Changing a minibinder against a Paenibacillus ESAT-6-like protein

The target was an ESAT-6-like protein, or possibly one domain of it, from an unclassified Paenibacillus. Its site ran along two helices and their connecting loop, mixing hydrophobic and charged side chains.

Target sequence: MATSSEVYDAANQLDRIAGRLQQEADAFNRKRGSIVSAVKDLGDMSVDNDWSKAYSSMRSLVSELNKAVQNARRYGDQLLSQEQAQRRQRA

Starting 93-residue minibinder: MKKKKKRRKRLKNLEDLIDILKIFIFVYKVAKKSGLNSKNVENILSFVANILKKFLDDDDWEIVKAKAKKIFGDDEEIYESFEKILKKAKDEK

Predicted complex (target, then binder):
Amino acid sequence: MATSSEVYDAANQLDRIAGRLQQEADAFNRKRGSIVSAVKDLGDMSVDNDWSKAYSSMRSLVSELNKAVQNARRYGDQLLSQEQAQRRQRA
Amino acid sequence: MKKKKKRRKRLKNLEDLIDILKIFIFVYKVAKKSGLNSKNVENILSFVANILKKFLDDDDWEIVKAKAKKIFGDDEEIYESFEKILKKAKDEK
């Protein structure tokens, strides 16, 4: 069984990954003007909508990671409470 | 002259595309190892395949492969995932 400290460490690592994924999603979206313009010059008018769908999907993945971080931290809180209760019972 | 300027503009767009592919490979690796929603990953991969089909001719494929190897060459797992995406996009063209 994991300790509360181990669960918090895992949650913090996942939070850093979520933050990096958010940064990468924003970097993706900043290239939209350059790429969409170039594709429209080639005659493809659908790419702007496709870009929005891809960006939305990246943001959804960030949201999934953030939820996993929240769940992990709540589990860590539960373990911490149990660990503290066990220490009081042994006193 | 117009051909040379148009080729240079396409090469700059290919640099931006390669940057985007770097992002997609990171997303794919995270999602695969974390068990994230496969629908979102499929949407992102479908976009990559579609955009590659619209930009790449035979000369562009070799440029993209060369740059990808430089960027990802130290991580064979990531490079193999990238090559699969490129091959799928080329085969669908």
């Amino acid at each position: 069984m994991a300790t509360s400290s181990e669960v918090y460490d895992a949650a913090n690592q996942l939070d850093r990954i979520a933050g990096r994924l958010q940064q990468e999603a924003d970097a993706f979206n900043r290239k939209r003007g350059s790429i969409v313009s170039a594709v429209k010059d080639l005659g493809d008018m659908s790419v702007d909508n496709d870009w929005s769908k891809a960006y939305s999907s990246m943001r959804s993945l960030v949201s999934e990671l953030n939820k996993a971080v929240q769940n992990a931290r709540r589990y860590g809180d539960q373990l911490l409470s149990q660990e503290q209760a066990q220490r009081r019972q042994r006193a | 002259m117009k051909k040379k300027k148009k080729r240079r503009k396409r090469l700059k767009n290919l640099e931006d595309l390669i940057d985007i592919l770097k992002i997609f490979i990171f997303v794919y690796k995270v999602a695969k190892k974390s068990g994230l929603n496969s629908k979102n990953v499929e949407n992102i991969l479908s976009f990559v395949a579609n955009i590659l089909k619209k930009f790449l001719d035979d000369d562009d494929w070799e440029i993209v492969k060369a740059k990808a190897k430089k960027i990802f060459g130290d991580d064979e797992e990531i490079y193999e995932s990238f090559e699969k995406i490129l091959k799928k996009a080329k085969d669908e063209k």

All structures and binding effects here were computed estimates, with nothing measured. Each variant changed the binder and was compared with the incumbent, the best design up to that point.

1. When F26Y and K54A were introduced, the predicted verdict for binding was impairment. Binder Phe26 had rested against target Arg20, Leu21 and Glu24, while binder Lys54 had formed a salt bridge with target Asp44. The variant had no reliable placement, so the added hydroxyl and the lost charge both remained suspects.

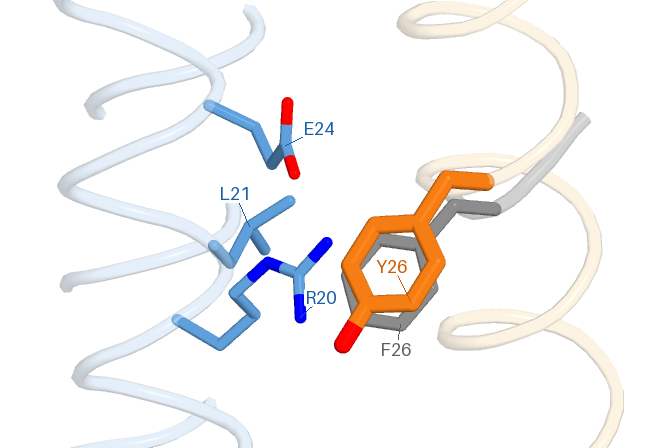
F26Y near target Arg20, Leu21 and Glu24, with the old side chain gray, the new one orange and target residues blue. Only one of the repeated predictions is pictured each time, with dashes for its possible hydrogen bonds; some don't hold up in repeat predictions, and the text doesn't count them.

2. The D16E/F26E variant was expected to bind less avidly than the incumbent. Binder Asp16 had paired with target Lys31 and hydrogen-bonded to target Ser34. Glutamate kept that charge with a longer reach, but at binder position 26 it put an acid near target Leu21 and Glu24, plausibly a poor match. No dependable complex emerged.

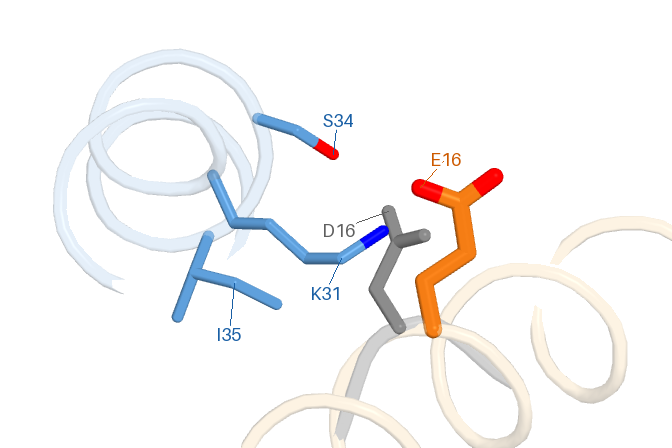
D16E by target Lys31, Ser34 and Ile35, with the variant overlaid on the earlier pose.

3. With F26D and F47K applied, predicted binding was reduced. Binder Phe47 had lain against target Phe28, Asp50, Trp51 and Ala54. Exchanging two contacting rings for charges probably sacrificed too much nonpolar surface, though the binding geometry was too uncertain to tell.

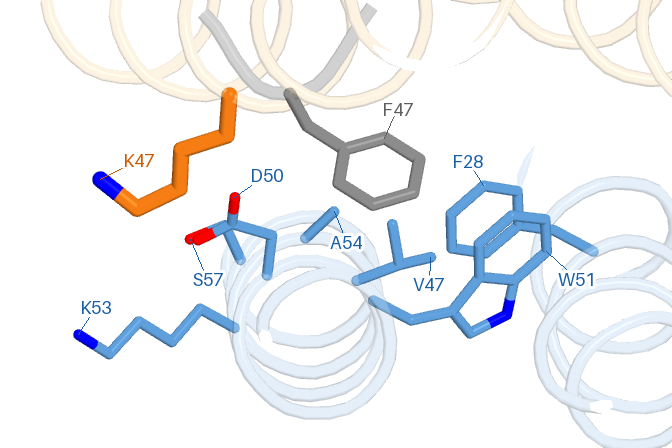
F47K among target Phe28, Asp50, Trp51 and Ala54.

4. For L17I with L36Y, the computed verdict was weaker binding. Binder Leu17 had only grazed target Ile35, and binder Leu36, in a loop, had met target Leu65. Isoleucine's branching or tyrosine's bulk might have interfered, but no trustworthy pose showed how.

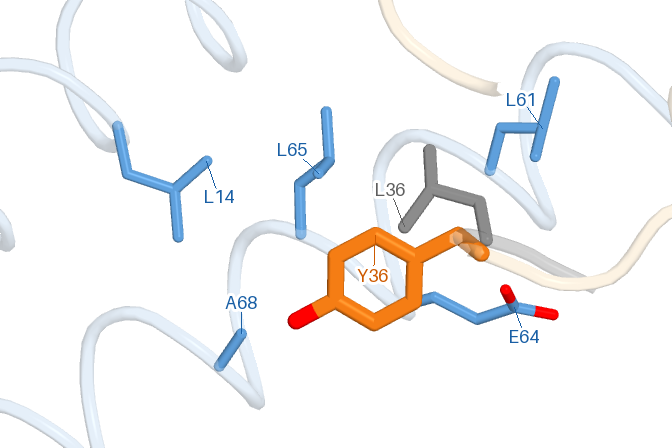
L36Y near target Leu61, Glu64 and Leu65.

5. The D16E/V30F variant was predicted to hold the target less tightly than the incumbent. Binder Val30 had fitted against target Ile17 and Leu65, where a ring may have been too large. The longer acid could also have disturbed the pairing with target Lys31. The docking was uncertain.

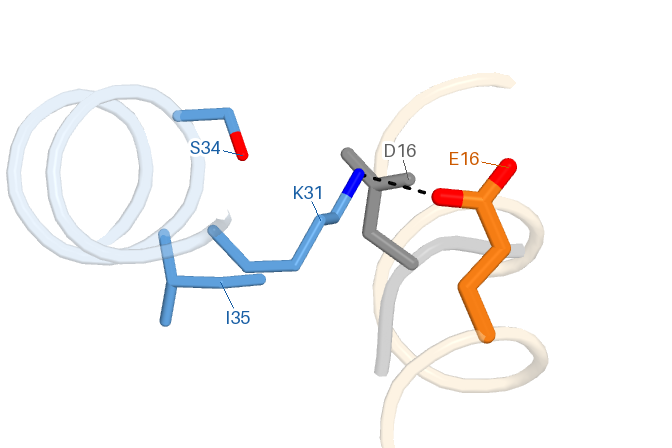
D16E beside target Lys31, Ser34 and Ile35.

6. With N13R and F26P in place, modelled binding fell, and the pose was unreliable. Binder Asn13 had merely brushed target Ser34, Ile35 and Ala38. Proline seemed the likelier problem, since it removed the ring facing target Leu21 and tends to disrupt helices.

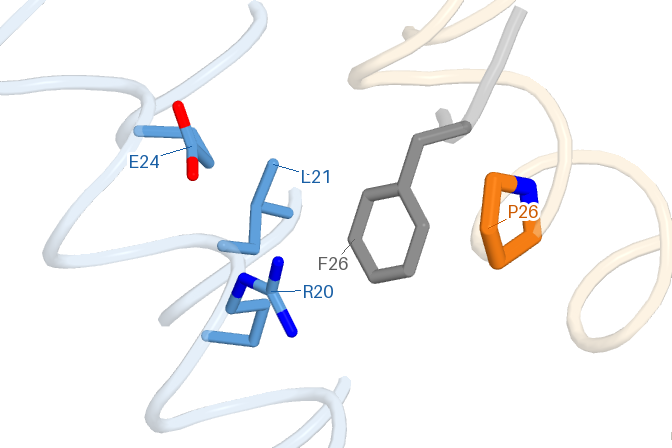
F26P opposite target Arg20, Leu21 and Glu24.

7. Introducing K9N and F55D impaired predicted binding. Binder Lys9 had formed a salt bridge with target Asp41, and binder Phe55 had covered target Ala38, Val39 and Leu42. No convincing complex formed, perhaps because aspartate suited that oily patch poorly.

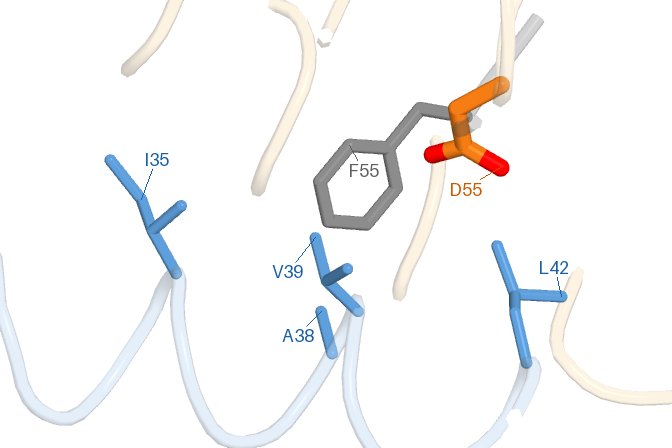
F55D against target Ile35, Ala38, Val39 and Leu42.

8. The F24Y/F47Q variant was expected to bind far more avidly and became the incumbent. Binder position 24 had no consistent target contact with either ring. Binder Gln47 lay against target Lys53 and Ala54, giving up the old ring's contacts with target Phe28, Asp50 and Trp51. An amide plausibly suited this partly charged surface, though neither change was tested alone.

The interface also shifted. Binder Asn40 reached target Ser60 and binder Ile51 reached target Asp50, while binder Lys22 approached the like charge of target Arg20. Binder Asp16, Ile20 and Leu36 lost their links to target Ser34, Phe28 and Leu65, respectively. These contacts did not fully explain so large a gain.

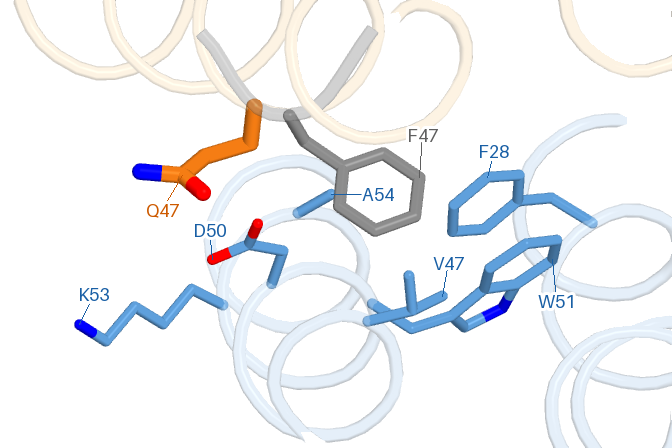
F47Q near target Phe28, Asp50, Trp51, Lys53 and Ala54.

9. With F26E and V41A applied, predicted binding was greatly reduced. In the incumbent, binder Phe26 had leaned on target Arg20 and Leu21, and binder Val41 on target Leu61. Both changes removed hydrophobic surface, and any attraction of glutamate to the arginine was apparently insufficient to secure a pose.

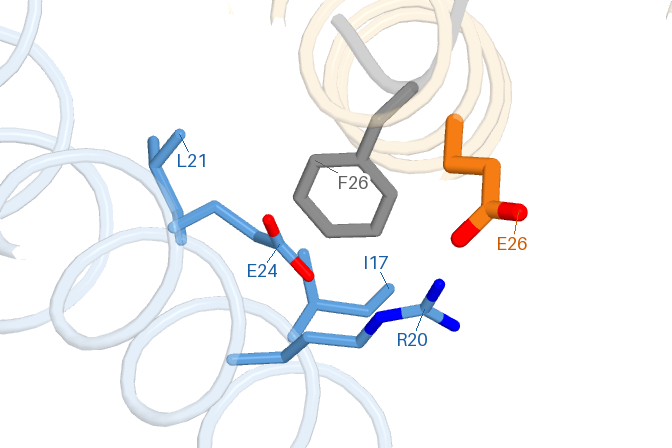
F26E near target Ile17, Arg20, Leu21 and Glu24, with the variant overlaid on the earlier pose.

10. For D16K with N40G, the computed verdict was severe impairment. Charge reversal replaced the salt bridge to target Lys31 with likely repulsion. Glycine removed the binder side chain that had touched target Ser60 and Leu61 and hydrogen-bonded to target Glu64. Either might explain why the binder found no clear position.

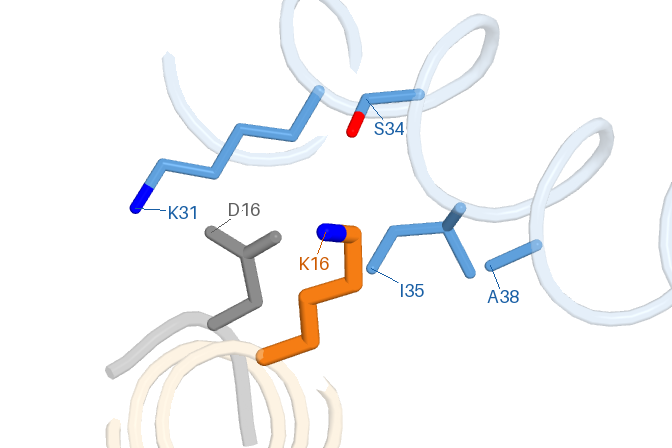
D16K beside target Lys31, Ser34 and Ile35.

11. The I44M/F55H variant was expected to bind much less avidly than the incumbent. Binder Ile44 had nestled against target Ser57, Met58 and Leu61, and binder Phe55 against target Ile35 and Val39. Flexible methionine and more polar histidine may have loosened those patches, but the modelled complex was too doubtful to say.

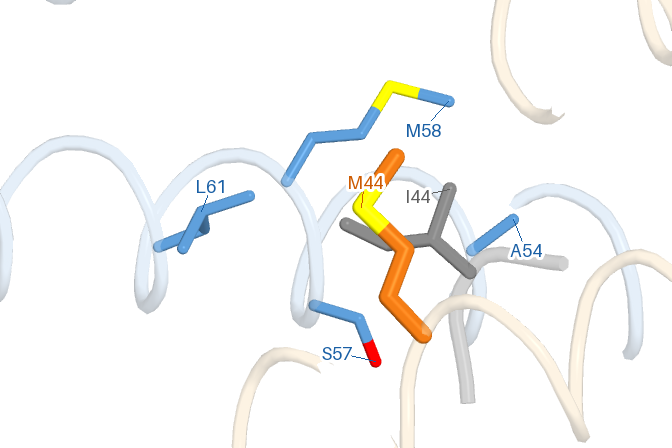
I44M among target Ala54, Ser57, Met58 and Leu61.

12. With K6R and V41A applied, predicted binding was enhanced, and this variant took over as incumbent. Binder Lys6 had skimmed target Leu42, whereas arginine had no consistent partner. Binder Ala41 kept only a faint touch on target Leu61, and binder Ile23 lost contact with target Glu24. The contacts did not explain the gain. Still, tolerance of V41A here pointed toward F26E as the trouble in variant 9.

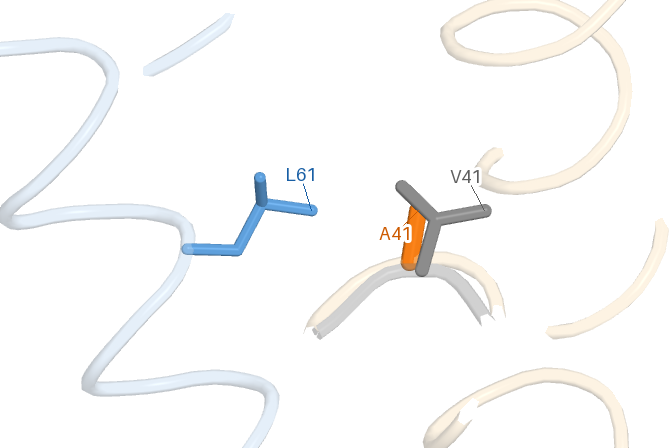
V41A next to target Leu61.

13. When R7M and F26Q were introduced, the predicted verdict was a steep loss of binding, with no credible pose. Binder Arg7 had lacked a stable target contact, so suspicion fell on losing the ring against target Arg20 and Leu21. Even an uncharged polar replacement seemed inadequate.

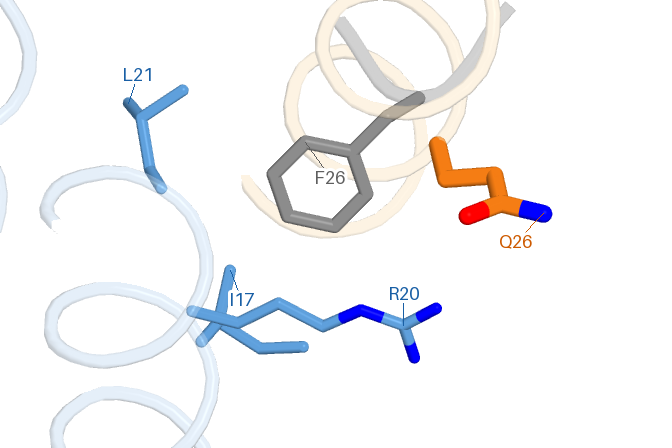
F26Q facing target Ile17, Arg20 and Leu21.

14. The F26Y/N40A variant was predicted to bind far more weakly than the incumbent. Tyrosine kept a ring for target Arg20 and Leu21 but added polarity, while alanine could not supply binder Asn40's hydrogen bond to target Glu64. The placement was uncertain, and the two effects could not be separated.

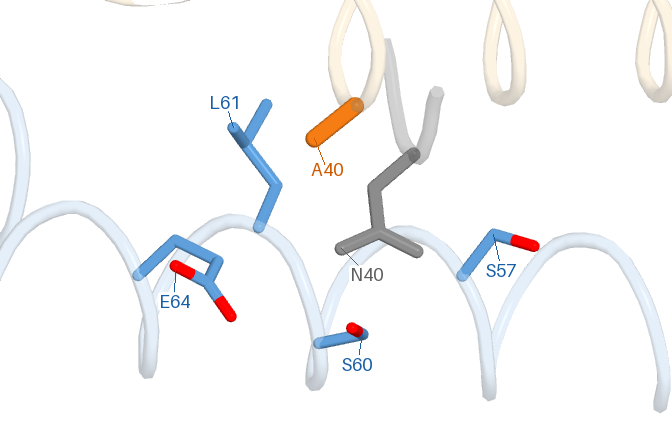
N40A near target Ser57, Ser60, Leu61 and Glu64.

15. With D19E and N40I in place, modelled binding dropped sharply. Binder Asp19 had formed a salt bridge with target Lys31, which a longer acid might have strained. Isoleucine, like glycine and alanine before it, offered target Glu64 no side-chain hydrogen bond. Again no reliable complex emerged.

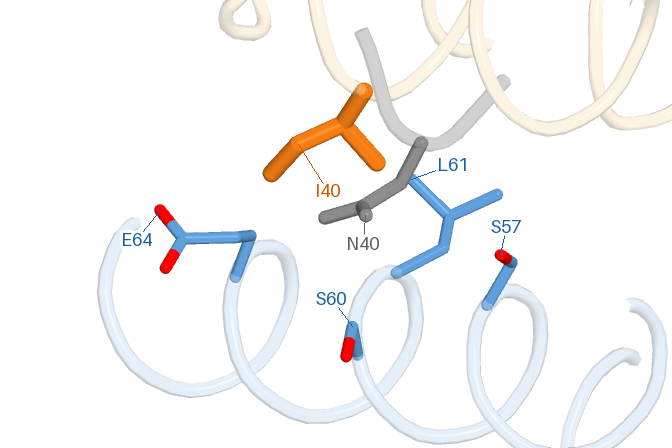
N40I by target Ser57, Ser60, Leu61 and Glu64.

16. Introducing K9W and I51L improved predicted binding, giving a new incumbent. Binder Lys9 had by then lost any lasting target contact, whereas tryptophan covered target Ile35, Ala38 and Val39. Binder Leu51 retained isoleucine's contact with target Trp51 and traded target Asp50 for Phe28. Both changes plausibly matched nonpolar surfaces better.

Elsewhere, binder Ile20 regained target Phe28 and binder Asp16 settled against target Lys31. Binder Lys54 left target Val47 and moved its salt bridge from target Asp44 to Asp50.

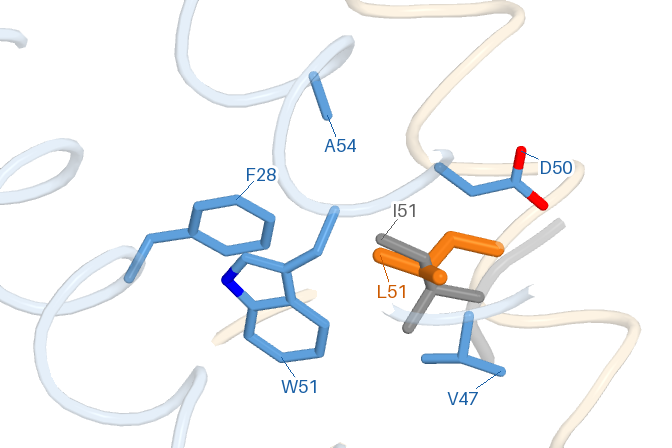
I51L among target Phe28, Val47, Asp50 and Trp51.

17. The I23T/V27Q variant was expected to bind much less avidly than the incumbent. Binder Ile23 had contacted target Glu24, Phe28 and Met58, while binder Val27 had lightly touched target Leu21 and Leu61. Polar groups probably suited this largely hydrophobic stretch poorly, and the pose could not be trusted.

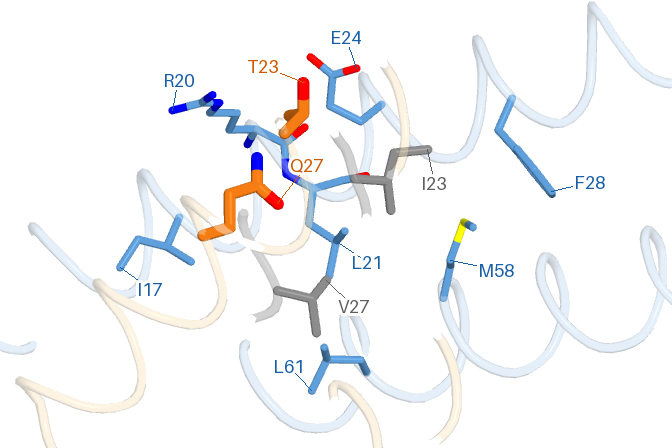
I23T and V27Q near target Leu21, Glu24, Phe28, Met58 and Leu61, with the variant overlaid on the earlier pose.

The best design overall was variant 16, carrying K6R, K9W, F24Y, V41A, F47Q and I51L. Its interface was confidently modelled, and its predicted binding was far better than the starting design's.

Final sequence: MKKKKRRRWRLKNLEDLIDILKIYIFVYKVAKKSGLNSKNAENILSQVANLLKKFLDDDDWEIVKAKAKKIFGDDEEIYESFEKILKKAKDEK

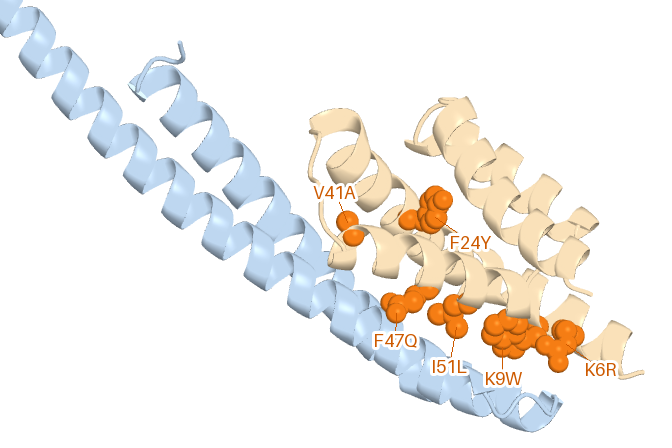
The final complex, with the target pale blue, the binder pale orange and side chains differing from the start as orange spheres.

Because changes came in pairs, each positional preference remained an inference. The predictions favored a continuous hydrophobic face: binder Trp9 and Phe55 over target Ile35 and Val39, binder Ile20, Ile23 and Leu51 around target Phe28, and binder Ile44 on target Met58 and Leu61. Binder Phe26 and compact Val30 covered the end near target Ile17.

Around that face, they favored matched polar groups. Short acids at binder positions 16 and 19 paired with target Lys31, and binder Lys54 with target Asp50. Binder amides Asn40 and Gln47 hydrogen-bonded to target Glu64 and Ser57, respectively, in the final model.

The predictions argued against replacing binder Phe26, even with tyrosine, and against removing the amide at binder position 40. They also disfavored lengthening or reversing the acids facing target Lys31, and putting polar side chains at binder positions 23, 27 or 55.